Client: The target is peptide deformylase from Actinomycetota: MAVREIRLFGDPILKTVSQPITEITDSIRSLVVDLEQTTAITGRAGVAANQIGVNLRAFGYHVEGVVGHFINPEIIEQSGELIELDEGCLSLPEIWSKTPRYAKIVIRGQKVTGEMFQQEAEGLLAQVFQHEVDHLDGLVYLDRLEASARKVCMAALRDTTWFMRN

The starting nanobody, numbered sequentially along its chain, is: QVQLVESGGGLVQPGGSLRLSCAASGIDIRGLTAGWYRQAPGKQRELVARSSIVEPTKYADSVKGRFTISRDNDKSTVYLQMNSLKPEDTAVYYCNIRGPLGGGLITIDSWGQGTQVTVSS

Predicted complex (target, then binder):
């Protein structure tokens, strides 16, 4: 049970589709605790399991003082307009971009207790849920950008010390 | 808590120079957008200079070639070097830091209390 290190862009696990969780074991209970503790750090809103090196479909979130998790999450509805939101990622330090996200969504998944849970979300919570589900599908927010915006972000990556080793 | 404190303002003659500093506490400014704004009496606050990793550095037309924004990420400090000062540069200067905190999804948009710059003979 610990706060876990965040895997950085370039790590293959971030491009790998995460595996479904078929049984809630003690190992899965420990994963959920680690996700929630890692996400609960001040200034963090969400952490997907693959960002902490675990190729399983779970994430933790921390929005407006509420810490929670989902197992095998699925966004089942997306509504409203796509809006451009300021978005960064713990796996892409120092980089951010306006990223198109649906304003409202409905997410469905399981809690570590075994309970199936369905939740409407809007605002930051909707952004977090879309961001974290993308991670589990092997995507980062750069994959949602138009080509010109992605080129700007890729150029900025070359100016960071963590991405460019010389 | 994020706090921004400007310093370095004062009274200076036309043609003189000042260097403004903005010390940011409680935050790592690496990757964030930093800006200097100014407000003269009876006018709206206007952008003077902006530094960002995701956009080119921008200067107001009235200060291009005279002012330079810079930063020291290790000290979480943003600077504005002001050269060839003119009476029209007289204003309260404000520091602004904004963007995704820690590279995540939580954003900030923080302002300092301002520092007075007066250019007068």
């Amino acid at each position: 049970m610990a706060v876990r290190e965040i895997r950085l862009f370039g790590d293959p696990i971030l491009k790998t589709v995460s595996q479904p969780i078929t049984e809630i074991t003690d190992s899965i209970r420990s994963l959920v605790v680690d996700l929630e503790q890692t996400t609960a750090i001040t200034g963090r809103a969400g952490v997907a399991a693959n960002q902490i090196g675990v190729n399983l479909r779970a994430f933790g979130y921390h929005v407006e003082g509420v810490v929670g998790h989902f197992i095998n999450p699925e966004i089942i509805e997306q509504s409203g307009e796509l809006i451009e939101l300021d978005e960064g990622c713990l796996s892409l330090p120092e980089i951010w971009s306006k990223t198109p996200r649906y304003a409202k969504i409905v997410i469905r998944g399981q809690k570590v207790t075994g309970e199936m849970f369905q939740q409407e979300a809007e605002g930051l919570l909707a952004q977090v849920f879309q961001h974290e589900v993308d991670h589990l599908d092997g995507l980062v927010y750069l994959d949602r950008l138009e080509a010109s915006a992605r080129k700007v972000c890729m150029a900025a990556l070359r100016d960071t010390t963590w991405f460019m080793r010389n | 808590q994020v706090q921004l404190v400007e310093s370095g303002g004062g009274l200076v003659q036309p043609g003189g120079s000042l260097r403004l500093s903005c010390a940011a506490s409680g935050i790592d400014i690496r990757g964030l957008t930093a800006g200097w704004y100014r407000q003269a009496p009876g006018k709206q606050r206007e952008l003077v200079a902006r530094s960002s990793i995701v956009e080119p550095t921008k200067y107001a037309d009235s200060v291009k070639g005279r002012f330079t924004i810079s930063r020291d990420n290790d000290k979480s400090t943003v600077y504005l070097q002001m050269n060839s000062l003119k009476p029209e540069d007289t204003a309260v200067y404000y520091c602004n830091i904004r963007g995704p905190l820690g590279g995540g999804l939580i954003t900030i948009d923080s302002w300092g209390q301002g520092t007075q710059v007066t250019v007068s003979s």

Consultant: All the structures and binding outcomes here are computed predictions, not measurements.

Client: Binder I53 in CDR2 rests on target A156, while T107 in CDR3 grazes target D86. Does I53L/T107I, that is I53→L/T107→I, reduce predicted affinity?

Consultant: No, it raises it, and this variant becomes the parent. L53 lies against target D159, I107 packs on D86, and binder R98 gains a salt bridge to D86, though binder V54 leaves target W96. Closer packing around D86 may help, but neither substitution can take the credit alone.

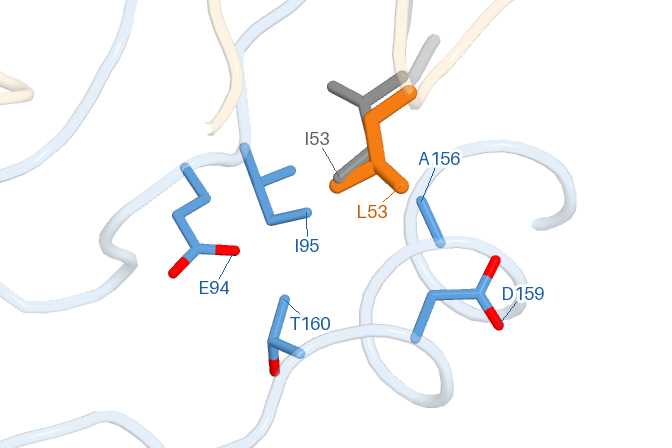
I53→L beside target A156 and D159, with the old side chain gray, the new one orange and target residues blue. Throughout, dashed lines are the polar contacts of just the one model drawn; the discussion ignores those that don't recur across predictions.

Client: R98 in CDR3 makes that salt bridge but also sits near the target's positive K98. Would you expect R98→M to help engagement?

Consultant: No, it should hinder it greatly. Methionine only brushes target D86 and W96. It removes the like-charge pairing, but probably costs more by offering no good polar partner for D86.

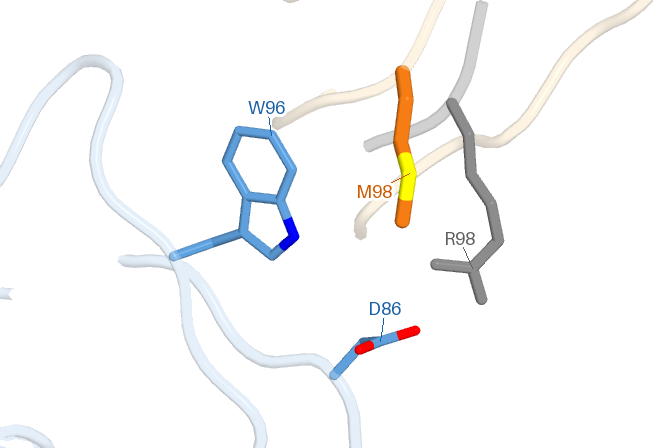
R98→M with target D86 and W96.

Client: Binder L105 in CDR3 nestles among target A45, E87, Q127, V128 and H131. Does the L105→F variant retain less predicted affinity than the parent?

Consultant: Yes, far less. Phenylalanine keeps those neighbours and reaches target L124, but binder R98 loses its salt bridge. The larger, rigid ring may fit only by disturbing the rest of the loop.

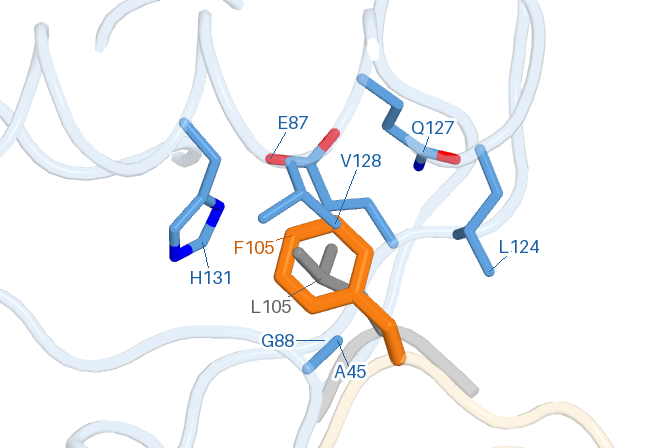
L105→F among target A45, E87, L124, Q127, V128 and H131.

Client: T33 in CDR1 hardly reaches target W96. Does T33→R lower the computed affinity?

Consultant: No, it raises it, so R33 is carried forward. Arginine packs on W96 and binder V54 returns to that ring, while binder L53 leaves target D159. A long side chain with a flat, positive tip plausibly covers tryptophan better than short threonine can.

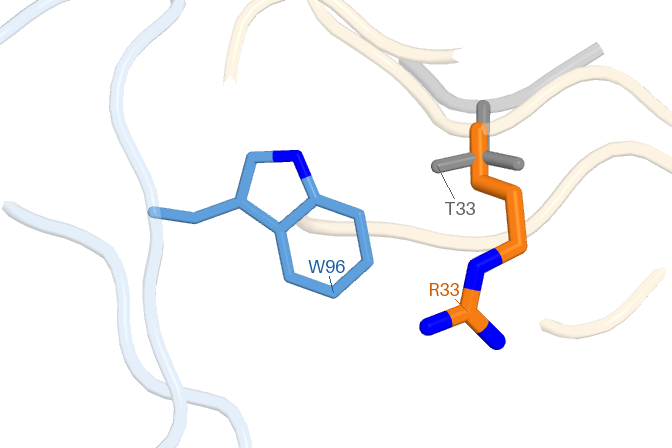
T33→R beside target W96.

Client: Would you expect L105→Q to help, replacing the leucine held by target E87, Q127, V128 and H131?

Consultant: No, it should hinder binding severely. Glutamine still touches H131 and hydrogen-bonds to target E132, but the pose shifts. Binder G104 loses its backbone bond to target G88, and binder I106 leaves target A45. The new polar contact apparently cannot replace leucine's nonpolar packing.

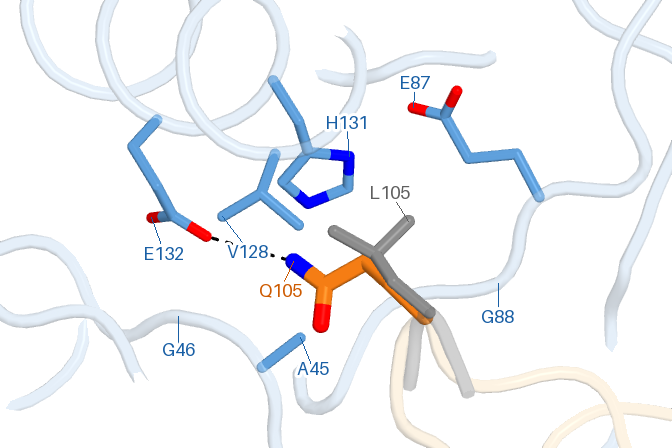
L105→Q with target V128, H131 and E132.

Client: Binder I107 leans on target D86. Is the I107→E variant predicted to retain less affinity?

Consultant: Yes, much less. Glutamate still lies against D86, bringing negative charges together, and the salt bridge from binder R98 disappears. Repulsion is the likely cause, and a new contact between binder E55 and target W96 does not make up for it.

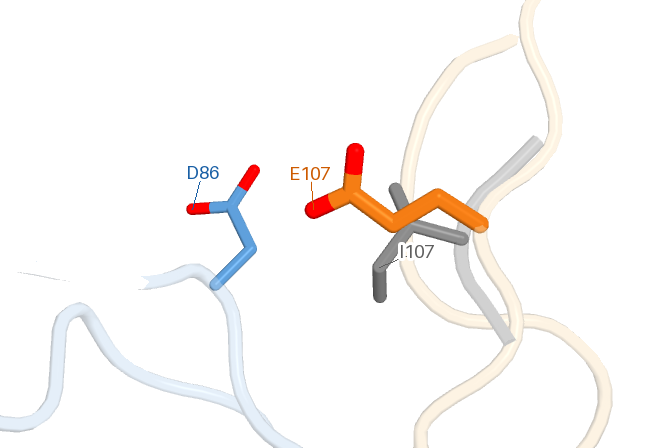
I107→E next to target D86.

Client: G31 in CDR1 hydrogen-bonds through its backbone to target W96. Does G31→I weaken predicted binding?

Consultant: Yes, drastically. The variant has no reliable docked position, so there are no contacts to interpret. This close approach may need glycine's small size or its backbone freedom.

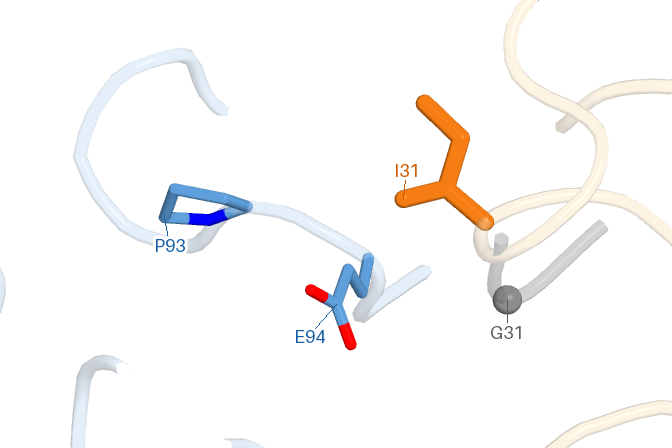
G31→I laid onto the parent's pose, near target P93 and E94.

Client: In CDR3, G99 skims target W96, and G104 bonds backbone to backbone with target G88. Would you expect G99→D/G104→S to improve engagement?

Consultant: No, it should be far poorer, and the complex cannot be placed with confidence. Losing the glycines could restrict the loop's shape, but either substitution, or both, might be responsible.

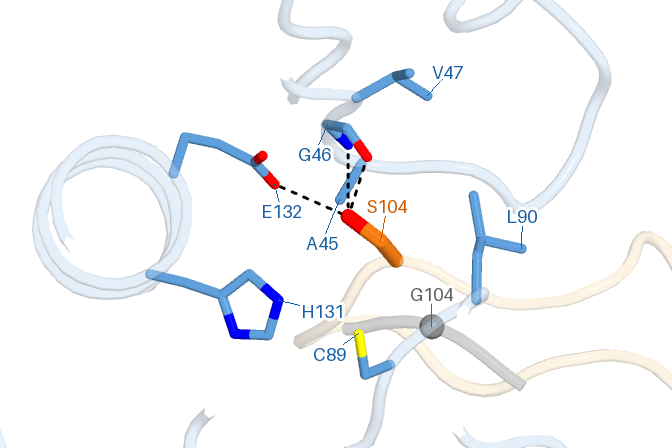
G104→S, from the double variant, with target A45, C89, L90, H131 and E132.

Client: Does L105→Y, at the leucine that meets target E87, Q127, V128 and H131, leave less predicted affinity?

Consultant: Yes, far less, and no dependable pose emerges. Taken with phenylalanine and glutamine, this suggests a pocket suited to leucine's branched, nonpolar shape and poorly suited to rings or polar ends.

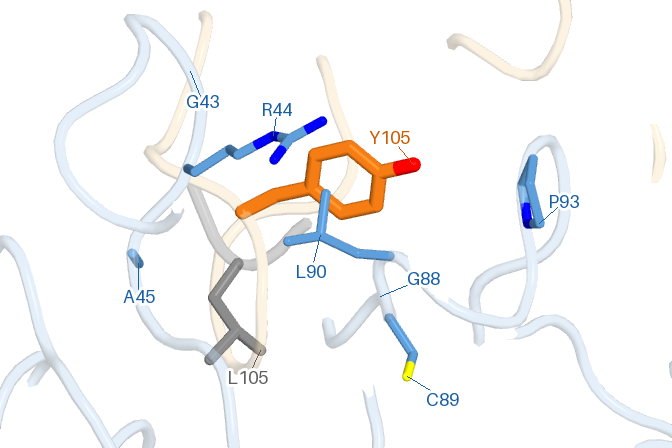
L105→Y with target G43, R44, A45, G88, C89 and L90.

Client: Binder R98 still pairs with target D86, close to target K98. Does R98→Y reduce the modelled affinity?

Consultant: No, it raises it, giving a new parent. Tyrosine hydrogen-bonds to D86 and packs on both D86 and target W96. Binder E55 also gains contact with W96, and binder P100 with target G88. Arginine and tyrosine can both donate a hydrogen bond, unlike methionine, so that ability seems to matter more than charge. Tyrosine also avoids placing a positive group near the target's lysine.

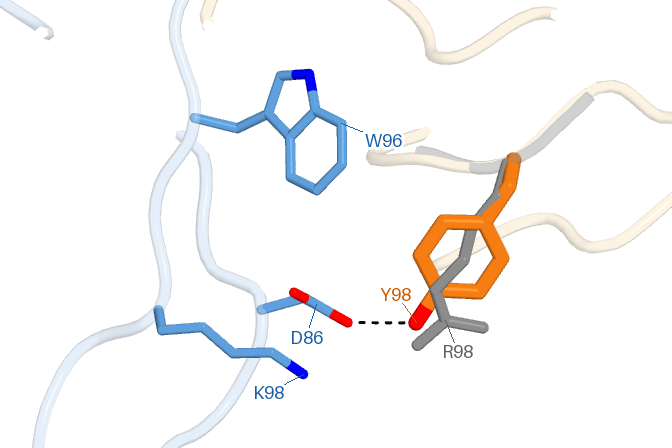
R98→Y with target D86, W96 and K98.

Client: Binder L53 now touches target E94 and A156. Would you expect the reversal L53→I to help?

Consultant: No, predicted engagement is about the same, and the parent keeps leucine. Isoleucine settles against target I95 instead. This patch appears to accept either branched side chain.

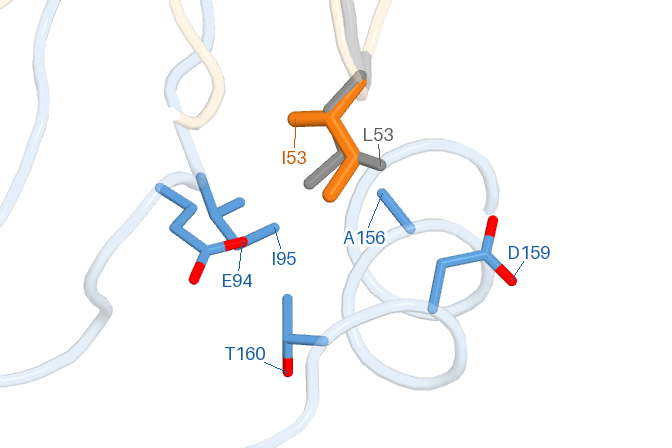
L53→I near target E94, I95 and A156.

Client: P100 in CDR3 sits against target G88 and W96. Does the P100→G variant retain less computed affinity?

Consultant: Yes, far less. Glycine makes no lasting contact with the target. Binder L53 trades target E94 for D159, and binder L105 picks up target A45. Proline probably supplies both a compact packing surface and a stiff backbone, and glycine offers neither.

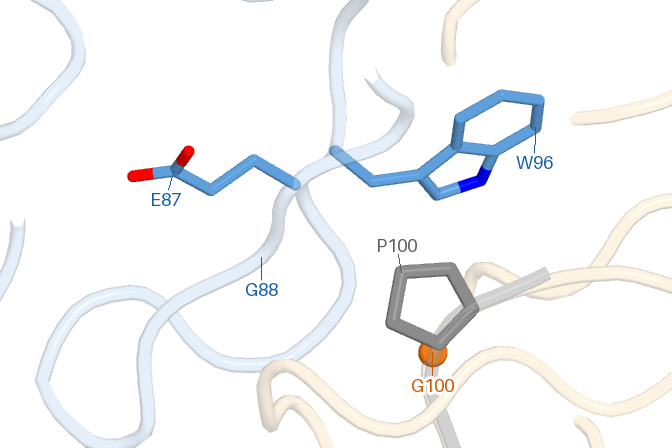
P100→G with target E87, G88 and W96.

Client: Does G104→R, at the binder glycine whose backbone bonds to target G88, reduce predicted affinity?

Consultant: Yes, it reduces it. Arginine hydrogen-bonds to the backbone of target T42 and lies along G43, R44 and L90. However, the G88 bond is gone, binder L101 leaves G43, and the new charge sits near R44. The added contacts seem a poor exchange for glycine's close backbone fit.

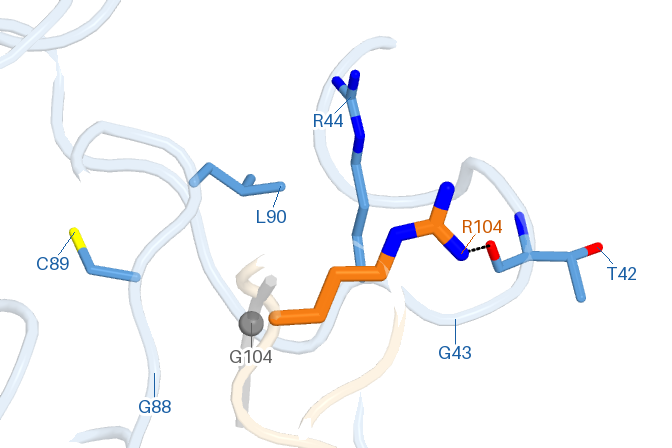
G104→R with target T42, G43, R44, G88 and L90.

Client: Would you expect P100→Y to help, given that the proline packs on target G88 and W96?

Consultant: No, it should hurt badly, with no trustworthy bound arrangement. Since both a smaller and a larger residue fare poorly, proline's particular shape and backbone constraint are probably what suit this spot.

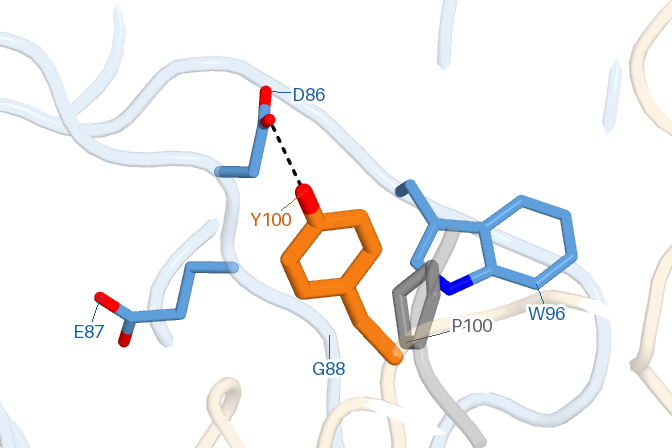
P100→Y near target D86, E87, G88 and W96.

Client: In CDR1, R30 rests on target E94, and G31 makes its backbone bond to target W96. Does the R30→A/G31→P variant retain less predicted affinity?

Consultant: Yes, much less. A30 has no stable contact, although P31 keeps the W96 bond and packs on E94. In CDR2, L53 loses target E94 and A156, and E55 loses W96. The disturbance thus seems to spread to the neighbouring loop, but I cannot assign it to either substitution.

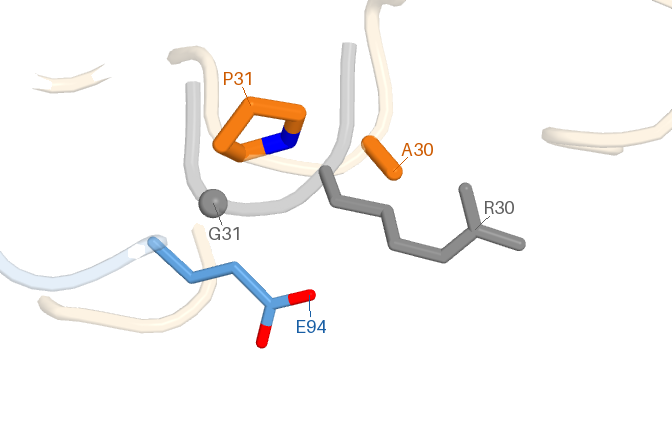
R30→A/G31→P beside target E94.

Client: G102 in CDR3 only just reaches target L90. Does G102→A lower the modelled affinity?

Consultant: No, it leaves it about as is, and the parent stands. Alanine likewise only grazes L90. There seems to be room for a methyl group here, but little for it to grip.

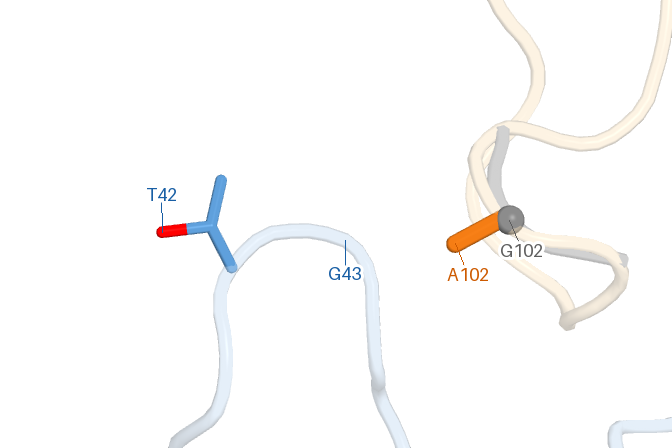
G102→A near target T42 and G43.

Client: V54 in CDR2 packs on target I95 and W96. Would you expect V54→F to help the binder engage?

Consultant: No, it should hinder engagement. Phenylalanine keeps W96 but loses I95, and binder E55 also comes off W96. Binder L53 gains target D159 and L105 gains target A45, but valine's compact shape apparently fits better.

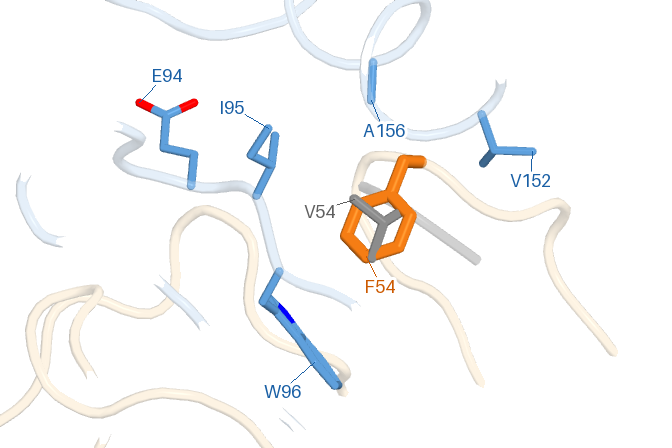
V54→F with target E94, I95, W96, V152 and A156.

Client: Which design comes out best overall?

Consultant: The one carrying T33→R/I53→L/R98→Y/T107→I. It is predicted to bind far better than the starting nanobody, with a confidently modelled interface. Its sequence is: QVQLVESGGGLVQPGGSLRLSCAASGIDIRGLRAGWYRQAPGKQRELVARSSLVEPTKYADSVKGRFTISRDNDKSTVYLQMNSLKPEDTAVYYCNIYGPLGGGLIIIDSWGQGTQVTVSS

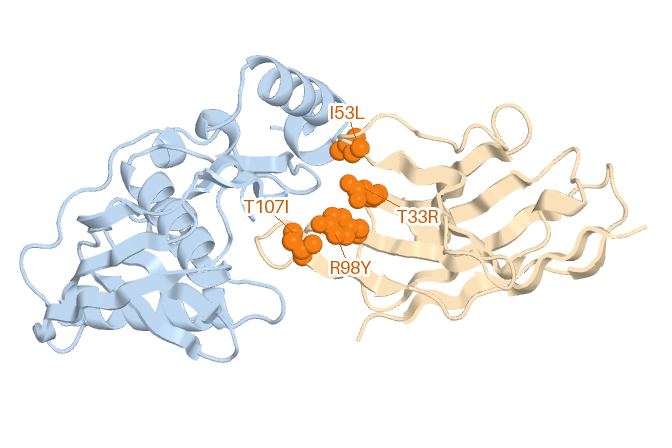
The final complex, with the target pale blue, the binder pale orange and the side chains that differ from the start as orange spheres.

Client: What does this target want from a binder?

Consultant: The predictions favor a CDR3 that lies closely against the target's backbone, with binder G103 bonding to target C89 and L90, and G104 to G88. They favor leucine at binder 105, among target E87, Q127, V128 and H131, with L101 and I106 covering the nearby loop at target G43.

Target W96 is the other hub. It takes a backbone bond from binder G31 and packing from R33, V54, E55, Y98 and P100, with a long side chain preferred at 33, a compact one at 54 and proline at 100. Target D86 is best served by a hydrogen-bond donor at binder 98, especially tyrosine, and an uncharged neighbour such as I107. Binder positions 53 and 102 tolerate the conservative changes tried.

The predictions argue against negative charge beside D86, aromatic or polar replacements at binder 105, a ring at 54, replacing P100, and bulky side chains at G31 or G104.